# Mutating a minibinder against a bacterial HTH cro/C1-type domain-containing protein

The target was an HTH cro/C1-type domain-containing protein from bacteria.

Target sequence: MSVPQSASPAGPPLGEQLRHWRRVRRISQLELASAAGSTPRYVSFIESGRAQPSRQMIGRLARALDVPLRERNVLLLAGGYAPAYTAEPLDSPSWTA

Starting binder sequence: MSKKKKLEKFSEESRIKIEKALNAFKKEVERLEKGEGAPSAEEEEEYDEALKELSPEEFEALMDLVDEVHEEYQRRKRRRA

Modelled complex:
């Protein structure tokens, strides 16, 4: 018996939630990948639960799916990240590295 | 290299699983090219279930094939734009 790598404290697995939003918006995995600046490979990894996306990638996916800001916190929690609803939705650029 | 060479190391059972998933992905691309939008819930379930059946090696091989289909789709899309 395999334990999922994501130990999300909230709701359905991230991959299921992303599929839900794709169905609501009636876009394909291919369209989602393109809009998020990703690939169908990576989206397939994420939706199947085989990869844990970064916080920034979850943000890109949520933006691409036009997920309401309140609902974006649900996706972040499913991915194992703190909510960002009450703060700017902007991710920190990595220019300080 | 070629998609066929990547699959030659797999058993027949593995190849069937990989091709099932690839076909589900190709249906999605075909629907987009025809302007039919996202696949139905049943078709999305087909791809998702097929992916779950794959070992890590089988999944990686599928993803290489998916990359090739995606790149070809992108080239066709650019020519139409």
């Amino acid at each position: 018996m395999s334990v999922p790598q994501s130990a999300s404290p909230a709701g359905p697995p991230l991959g299921e939630q992303l599929r839900h939003w794709r169905r609501v918006r009636r876009i394909s995995q291919l369209e989602l990948a393109s809009a998020a600046g990703s690939t169908p490979r990576y989206v397939s990894f994420i939706e199947s639960g085989r990869a844990q996306p970064s916080r920034q990638m979850i943000g890109r996916l949520a933006r691409a799916l036009d997920v309401p800001l309140r609902e974006r916190n649900v996706l972040l929690l499913a991915g194992g990240y703190a909510p960002a609803y009450t703060a700017e939705p902007l991710d920190s650029p990595s220019w300080t590295a | 290299m070629s998609k066929k060479k990547k699959l030659e190391k797999f058993s027949e059972e593995s190849r069937i699983k990989i091709e099932k998933a690839l076909n589900a992905f190709k249906k999605e691309v075909e629907r987009l090219e025809k302007g039919e939008g996202a696949p139905s819930a049943e078709e999305e379930e087909e791809y998702d279930e097929a992916l779950k059946e794959l070992s890590p090696e089988e999944f990686e091989a599928l993803m290489d094939l998916v990359d090739e289909v995606h790149e070809e789709y992108q080239r066709r899309k650019r020519r139409r734009a």

Nothing was measured at the bench: all structures and effects on binding were computed predictions.

## Variant 1: p.Glu60Lys

The mutation p.Glu60Lys, in the binder's fourth helix, caused a large predicted loss of affinity. In the parent, here the starting design, Glu60 formed a salt bridge with target Arg41. With lysine there, the model could not place the binder reliably, probably because an attractive pair had become two positive charges facing each other.

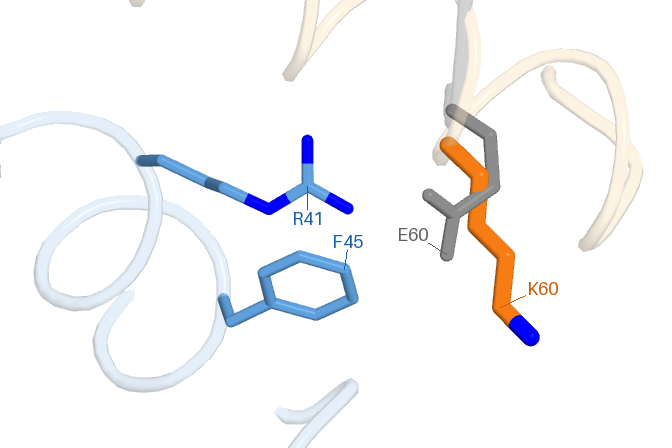
The p.Glu60Lys site, with the old side chain in gray, the new one in orange, and target Arg41 and Phe45 in blue. Each close-up shows one of several predicted models, with close polar atoms joined by dashes; the text goes by what most predictions agree on, which may be fewer bonds.

## Variant 2: p.Val29Trp

With p.Val29Trp in helix 2, the binder was much less likely to bind, by the model. Val29 had only grazed target Leu30, and the tryptophan variant had no well-defined binding mode. A larger hydrophobic group can fill a gap beside a leucine, but this space may have been too tight for an indole ring.

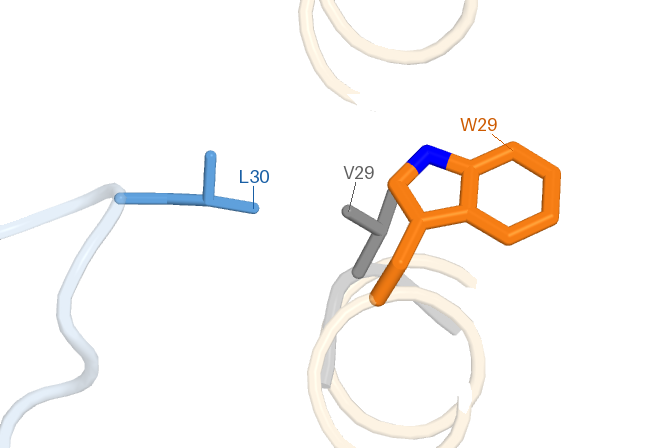
Binder mutation p.Val29Trp beside target Leu30.

## Variant 3: p.Asp64Ala

Predicted affinity decreased sharply with p.Asp64Ala in helix 4. Like binder Glu60, Asp64 had been salt-bridged to target Arg41, and no convincing complex emerged without it. Alanine suits a helix and adds no bulk, so the missing negative charge was the likeliest cause.

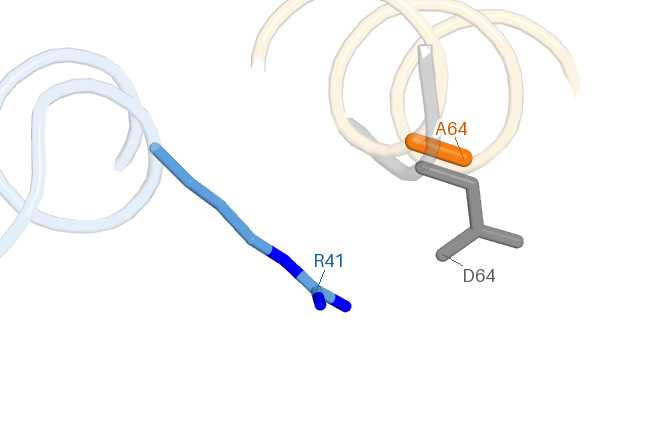
Binder mutation p.Asp64Ala with target Arg41.

## Variant 4: p.Ala41Trp and p.Leu54Tyr

Combining p.Ala41Trp in helix 3 with p.Leu54Tyr in the following loop gave a far lower predicted affinity. Binder Ala41 had lightly touched target Arg23, while the backbone of binder Leu54 hydrogen-bonded to target Arg50. The variant could not be docked with confidence. Tyrosine retains the backbone groups for that bond, so crowding or a displaced loop seemed plausible, though either mutation could have been responsible.

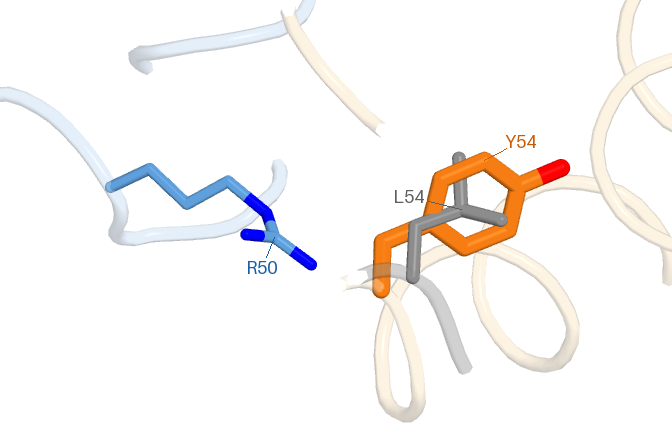
The p.Leu54Tyr site near target Arg50, with the variant superposed on the parent's pose.

## Variant 5: p.Met63Asp and p.Val66Glu

Two helix 4 mutations, p.Met63Asp and p.Val66Glu, together produced a large predicted loss. Binder Met63 had rested against target Arg41, Ser44 and Phe45, with a backbone hydrogen bond to the arginine, and binder Val66 had brushed target Pro40 and Arg41. The variant's placement was uncertain. Despite the nearby arginine, this patch probably needed nonpolar cover, since stripping water from a carboxylate is costly.

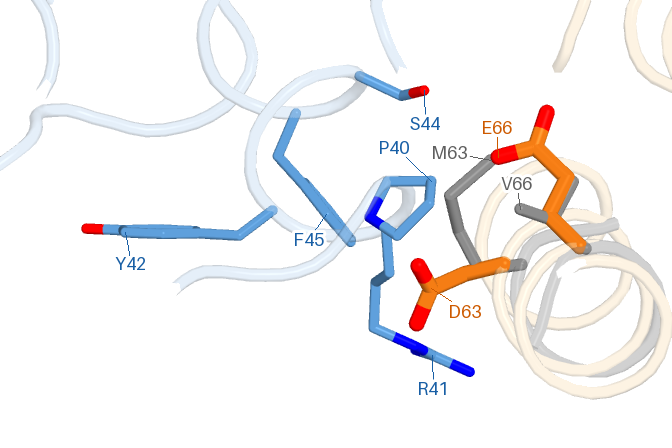
Mutations p.Met63Asp and p.Val66Glu overlaid on the parent's pose, with target Pro40, Arg41, Tyr42, Ser44 and Phe45.

## Variant 6: p.Ala38Tyr and p.Phe59Trp

The model rated binding much less likely with p.Ala38Tyr, in the loop after helix 2, and p.Phe59Trp, in helix 4. Binder Ala38 had lain against target Arg26, and binder Phe59 against target Ser44, Phe45 and Arg50. No dependable arrangement was found once both were enlarged. Tryptophan may have overfilled the phenylalanine's site, but its effect could not be separated from the tyrosine's.

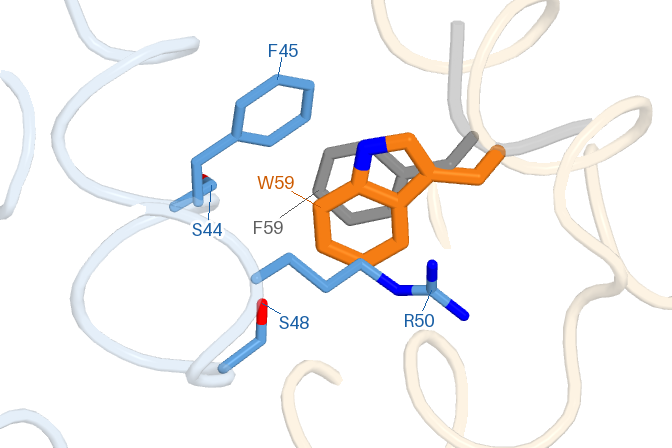
Binder mutation p.Phe59Trp among target Ser44, Phe45, Ser48 and Arg50.

## Variant 7: p.Phe25Leu and p.Glu44Lys

Predicted affinity was far lower with p.Phe25Leu in helix 2 and p.Glu44Lys in helix 3. The parent's Phe25 packed against target Pro40, and its Glu44 paired with target Arg22, whereas the variant had no clear position on the target. Leucine may have covered the proline less well than an aromatic ring, and lysine may have been repelled by the arginine-rich surface.

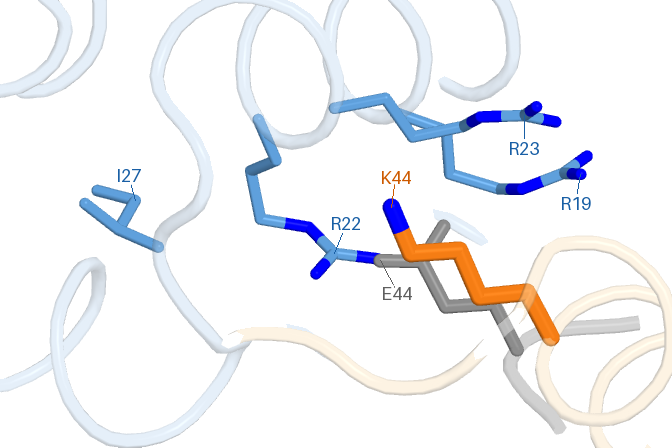
The p.Glu44Lys site overlaid on the parent's pose, with target Arg19, Arg22, Arg23 and Ile27.

## Variant 8: p.Leu51Phe

On its own, p.Leu51Phe in helix 3 brought a large predicted loss. Leu51 had hydrogen-bonded to target Arg50 through its backbone, and the model could not settle on a complex for the variant. That bond did not explain a side-chain preference, though the rigid ring may have fitted poorly.

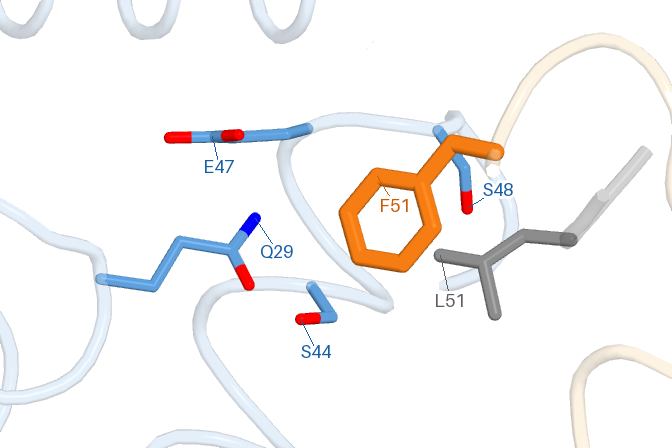
Binder mutation p.Leu51Phe with target Gln29, Ser44, Glu47 and Ser48.

## Variant 9: p.Ala38Ser and p.Pro56Asp

Predicted affinity increased with p.Ala38Ser in the loop after helix 2 and p.Pro56Asp at the start of helix 4. Where alanine had simply packed against target Arg26, Ser38 hydrogen-bonded to that residue's backbone. Asp56 turned the proline's marginal contact with target Arg50 into a salt bridge.

Elsewhere, binder Pro39, Glu45 and Phe59 gained packing against target Ile27, Arg23 and Ser48, respectively, while binder Leu51 lost its backbone bond to target Arg50. Either new polar interaction could have driven the gain. Both mutations were carried forward in the new parent.

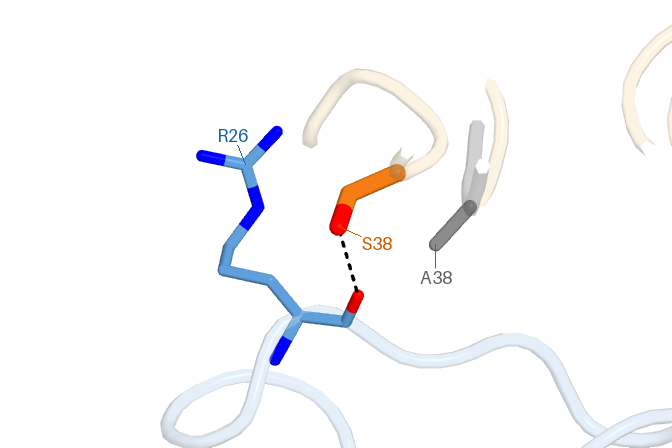
The p.Ala38Ser site beside target Arg26, with the previous binder superposed on the new pose.

## Variant 10: p.Val29Trp and p.Gln74Gly

Pairing p.Val29Trp in helix 2 with p.Gln74Gly in helix 4 led to a steep predicted loss. Binder Val29 had again only skimmed target Leu30, and binder Gln74 had no persistent target contact. The variant lacked a trustworthy pose. Glycine could have weakened the helix, although the tryptophan alone had been enough to cause such a loss in the starting design.

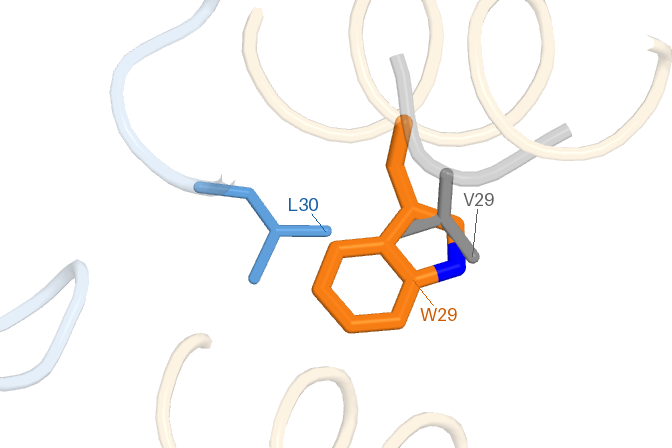
Target Leu30 next to binder mutation p.Val29Trp.

## Variant 11: p.Ser38Gly and p.His70Arg

The loop mutation p.Ser38Gly, together with p.His70Arg in helix 4, made binding far less likely in the model. Binder Ser38 had bonded to the backbone of target Arg26, and binder His70 had sat against target Pro40. The resulting complex was too uncertain to interpret. Glycine may have loosened the loop, while arginine may have been unwelcome so near target Arg41.

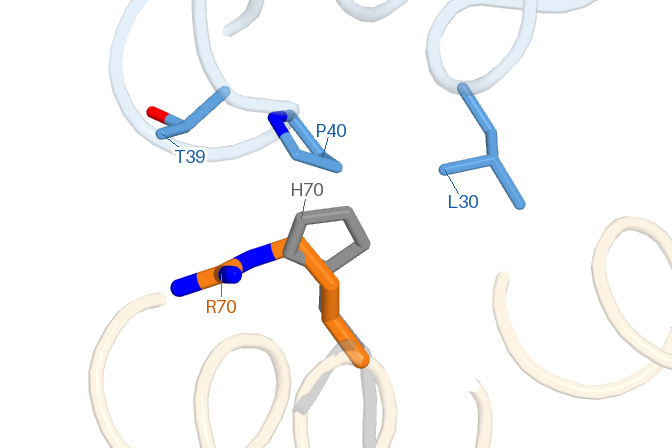
The p.His70Arg site overlaid on the parent's pose, with target Leu30, Thr39 and Pro40.

## Variant 12: p.Ala24Ile

The helix 2 mutation p.Ala24Ile gave a predicted gain. Neither alanine nor isoleucine made lasting contact with the target. Binder Glu45 lost its packing against target Arg23, and binder Met63 its backbone bond to target Arg41, so the contacts did not explain the improvement. Better packing within the binder was one possibility. This variant became the parent.

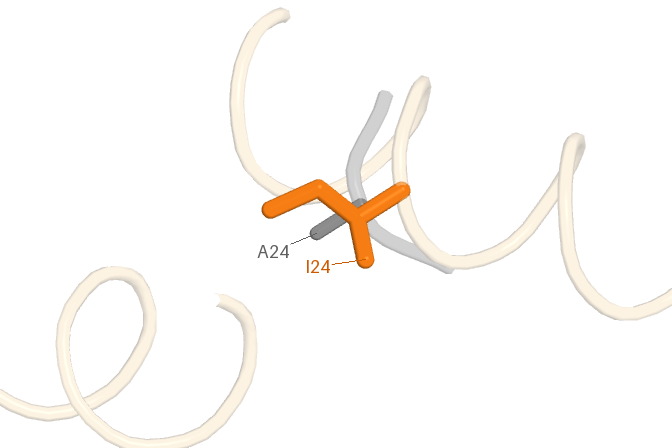
The p.Ala24Ile site, with no target residue near enough to be drawn.

## Variant 13: p.Glu28Lys and p.Leu51Val

With p.Glu28Lys in helix 2 and p.Leu51Val in helix 3, predicted affinity decreased greatly. Binder Glu28 had just reached target Ser28, whereas lysine found no steady partner. Binder position 51 exchanged a faint contact with target Gln29 for faint ones with target Ser48 and Arg50, and binder Tyr47 stopped packing against that glutamine. The lost packing, or added positive charge facing a basic target, could have accounted for the result.

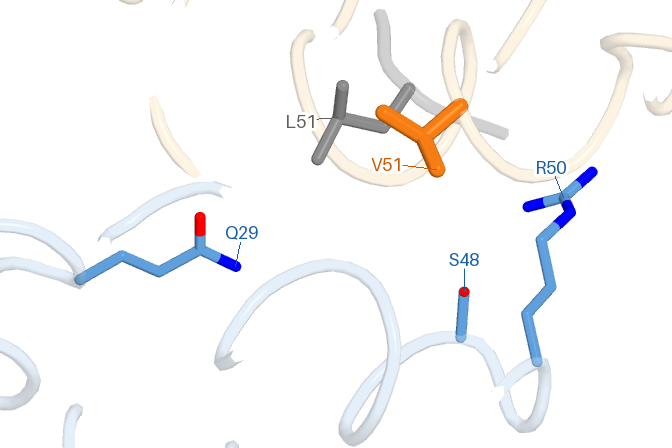
Binder mutation p.Leu51Val with target Gln29, Ser48 and Arg50.

## Variant 14: p.Tyr47Phe

A large predicted loss followed p.Tyr47Phe in helix 3. Both rings packed against target Gln29, so the contacts offered no direct explanation. The only chemical difference was the hydroxyl. Tyr47 had hydrogen-bonded to target Ser44 in the starting design, which hinted at a polar role, although that bond was not evident in the immediate parent.

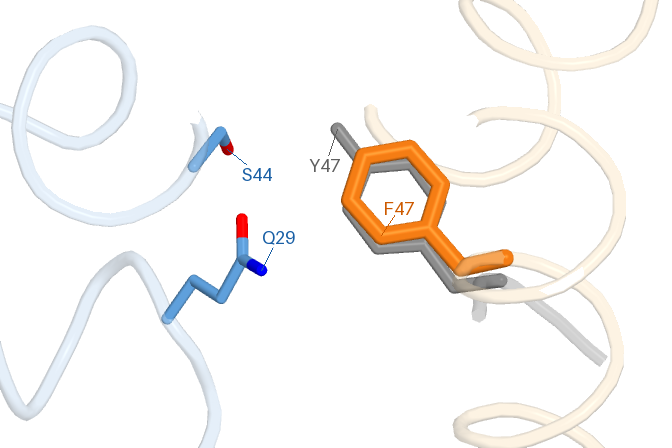
Binder mutation p.Tyr47Phe near target Gln29 and Ser44.

## Variant 15: p.Tyr47Asp and p.Ser55Pro

The variant carrying p.Tyr47Asp in helix 3 and p.Ser55Pro in the next loop was much less likely to bind, by the model. Asp47 gave up the tyrosine's packing against target Gln29 and only brushed target Arg19 and Arg23. Binder position 55 stayed in slight contact with target Arg50.

The whole binder shifted: its Phe25 moved from target Pro40 to Gln29, its Leu32 left target Leu30 and Glu31 for Arg26, and its Glu28 gained a salt bridge with target Arg22. The tyrosine may have helped hold the helices in register, although the proline could also have contributed.

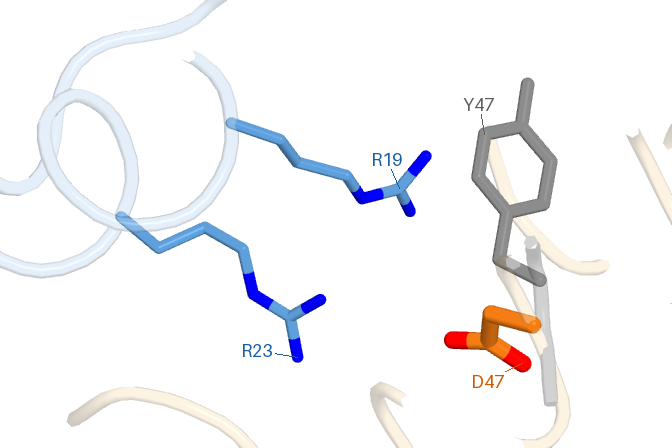
The p.Tyr47Asp site with target Arg19 and Arg23, and the parent superposed on the new pose.

## Variant 16: p.Phe59Leu and p.Tyr73Arg

In helix 4, p.Phe59Leu and p.Tyr73Arg left predicted affinity far lower. Binder Phe59 had covered target Ser44, Phe45, Ser48 and Arg50, while binder Tyr73 leaned on target Leu30. Without these rings, the model found no secure fit. Leucine probably covered less surface, and arginine may have been a poor partner for the target's leucine, but neither was tested alone.

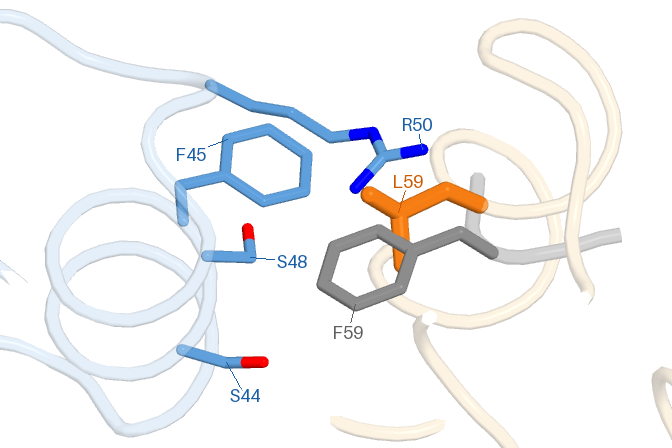
Binder mutation p.Phe59Leu facing target Ser44, Phe45, Ser48 and Arg50.

## Variant 17: p.Ser38Lys and p.Glu44Met

Predicted affinity was higher with p.Ser38Lys in the loop and p.Glu44Met in helix 3. Lys38 kept the serine's packing against target Arg26 but hydrogen-bonded to the backbone of target Arg25 instead of Arg26. Binder Glu44 had formed a salt bridge with target Arg22 and touched target Ser28, whereas Met44 lay along target Arg22, Arg23 and Arg26. Arginines have nonpolar stems, which a flexible methionine could plausibly exploit, though the gain belonged to the pair of mutations.

Binder Arg31 also gained a salt bridge with target Glu31, while binder Pro39 lost contact with target Ser28 and binder Asp48 lost its bridge to target Arg19. Both mutations passed into the new parent.

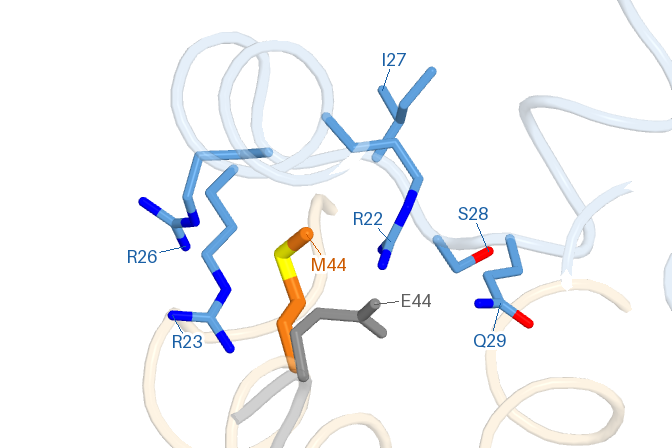
Binder mutation p.Glu44Met with target Arg22, Arg23, Arg26, Ile27, Ser28 and Gln29.

## Variant 18: p.Asp64Glu

The helix 4 mutation p.Asp64Glu left predicted affinity essentially unchanged. The salt bridge with target Arg41 gave way to a glancing contact, and binder Met44 picked up packing against target Ile27. Set beside the alanine result, this suggested that a negative charge near the arginine mattered more than exact pairing geometry. The parent was retained.

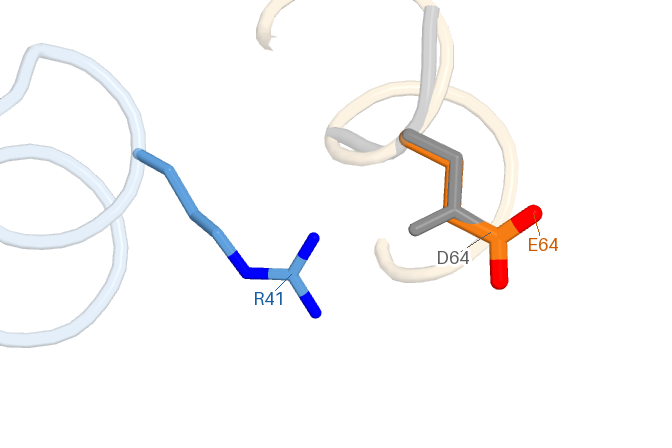
Binder mutation p.Asp64Glu beside target Arg41.

## The resulting design and what the predictions favored

The best design was variant 17, which carried p.Ala24Ile, p.Ala38Lys, p.Glu44Met and p.Pro56Asp relative to the start. By the model, it was far more likely to bind than the starting design, and its interface was predicted with confidence.

Final binder sequence: MSKKKKLEKFSEESRIKIEKALNIFKKEVERLEKGEGKPSAEEMEEYDEALKELSDEEFEALMDLVDEVHEEYQRRKRRRA

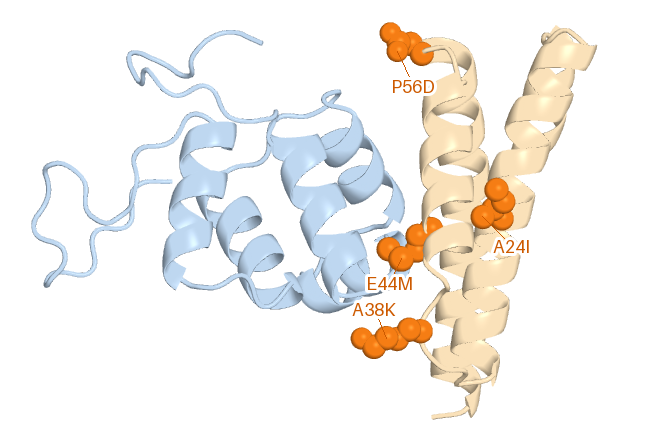
The whole final complex, with the target in pale blue, the binder in pale orange and side chains that differ from the start as orange spheres.

The predictions favored a binder that met this arginine-rich surface with both acids and nonpolar packing. On helix 4, Glu60, Asp64 and Asp67 surrounded target Arg41, and binder Asp56 paired with target Arg50. Single mutations supported the acids at positions 60 and 64, with either acid tolerated at 64. Beside them, binder Phe59 and Met63 covered target Ser44 and Phe45. A phenyl ring and a flexible hydrophobic chain appeared preferable there, although both were changed only in double mutants.

On helix 3, the model preferred tyrosine at 47, hydroxyl included, against target Gln29, and leucine at 51. Binder Met44 packed along target Arg22 and Arg23 while binder Asp48 supplied their countercharge. At loop position 38, serine and lysine each bonded to the target backbone and each accompanied a gain. On helix 2, the binder's hydrophobic Phe25 and Leu32 covered target Leu30, its Glu28 and Arg31 made polar contacts with target Ser28 and Glu31, and its Ile24 helped without steady contact.

The predictions argued against reversing or removing the negative charge near target Arg41, putting bulky aromatics at binder positions 29 or 51, and trimming binder Tyr47. Less directly, they disfavored acids at binder positions 63 and 66, and new positive charges at 28, 44, 70 and 73.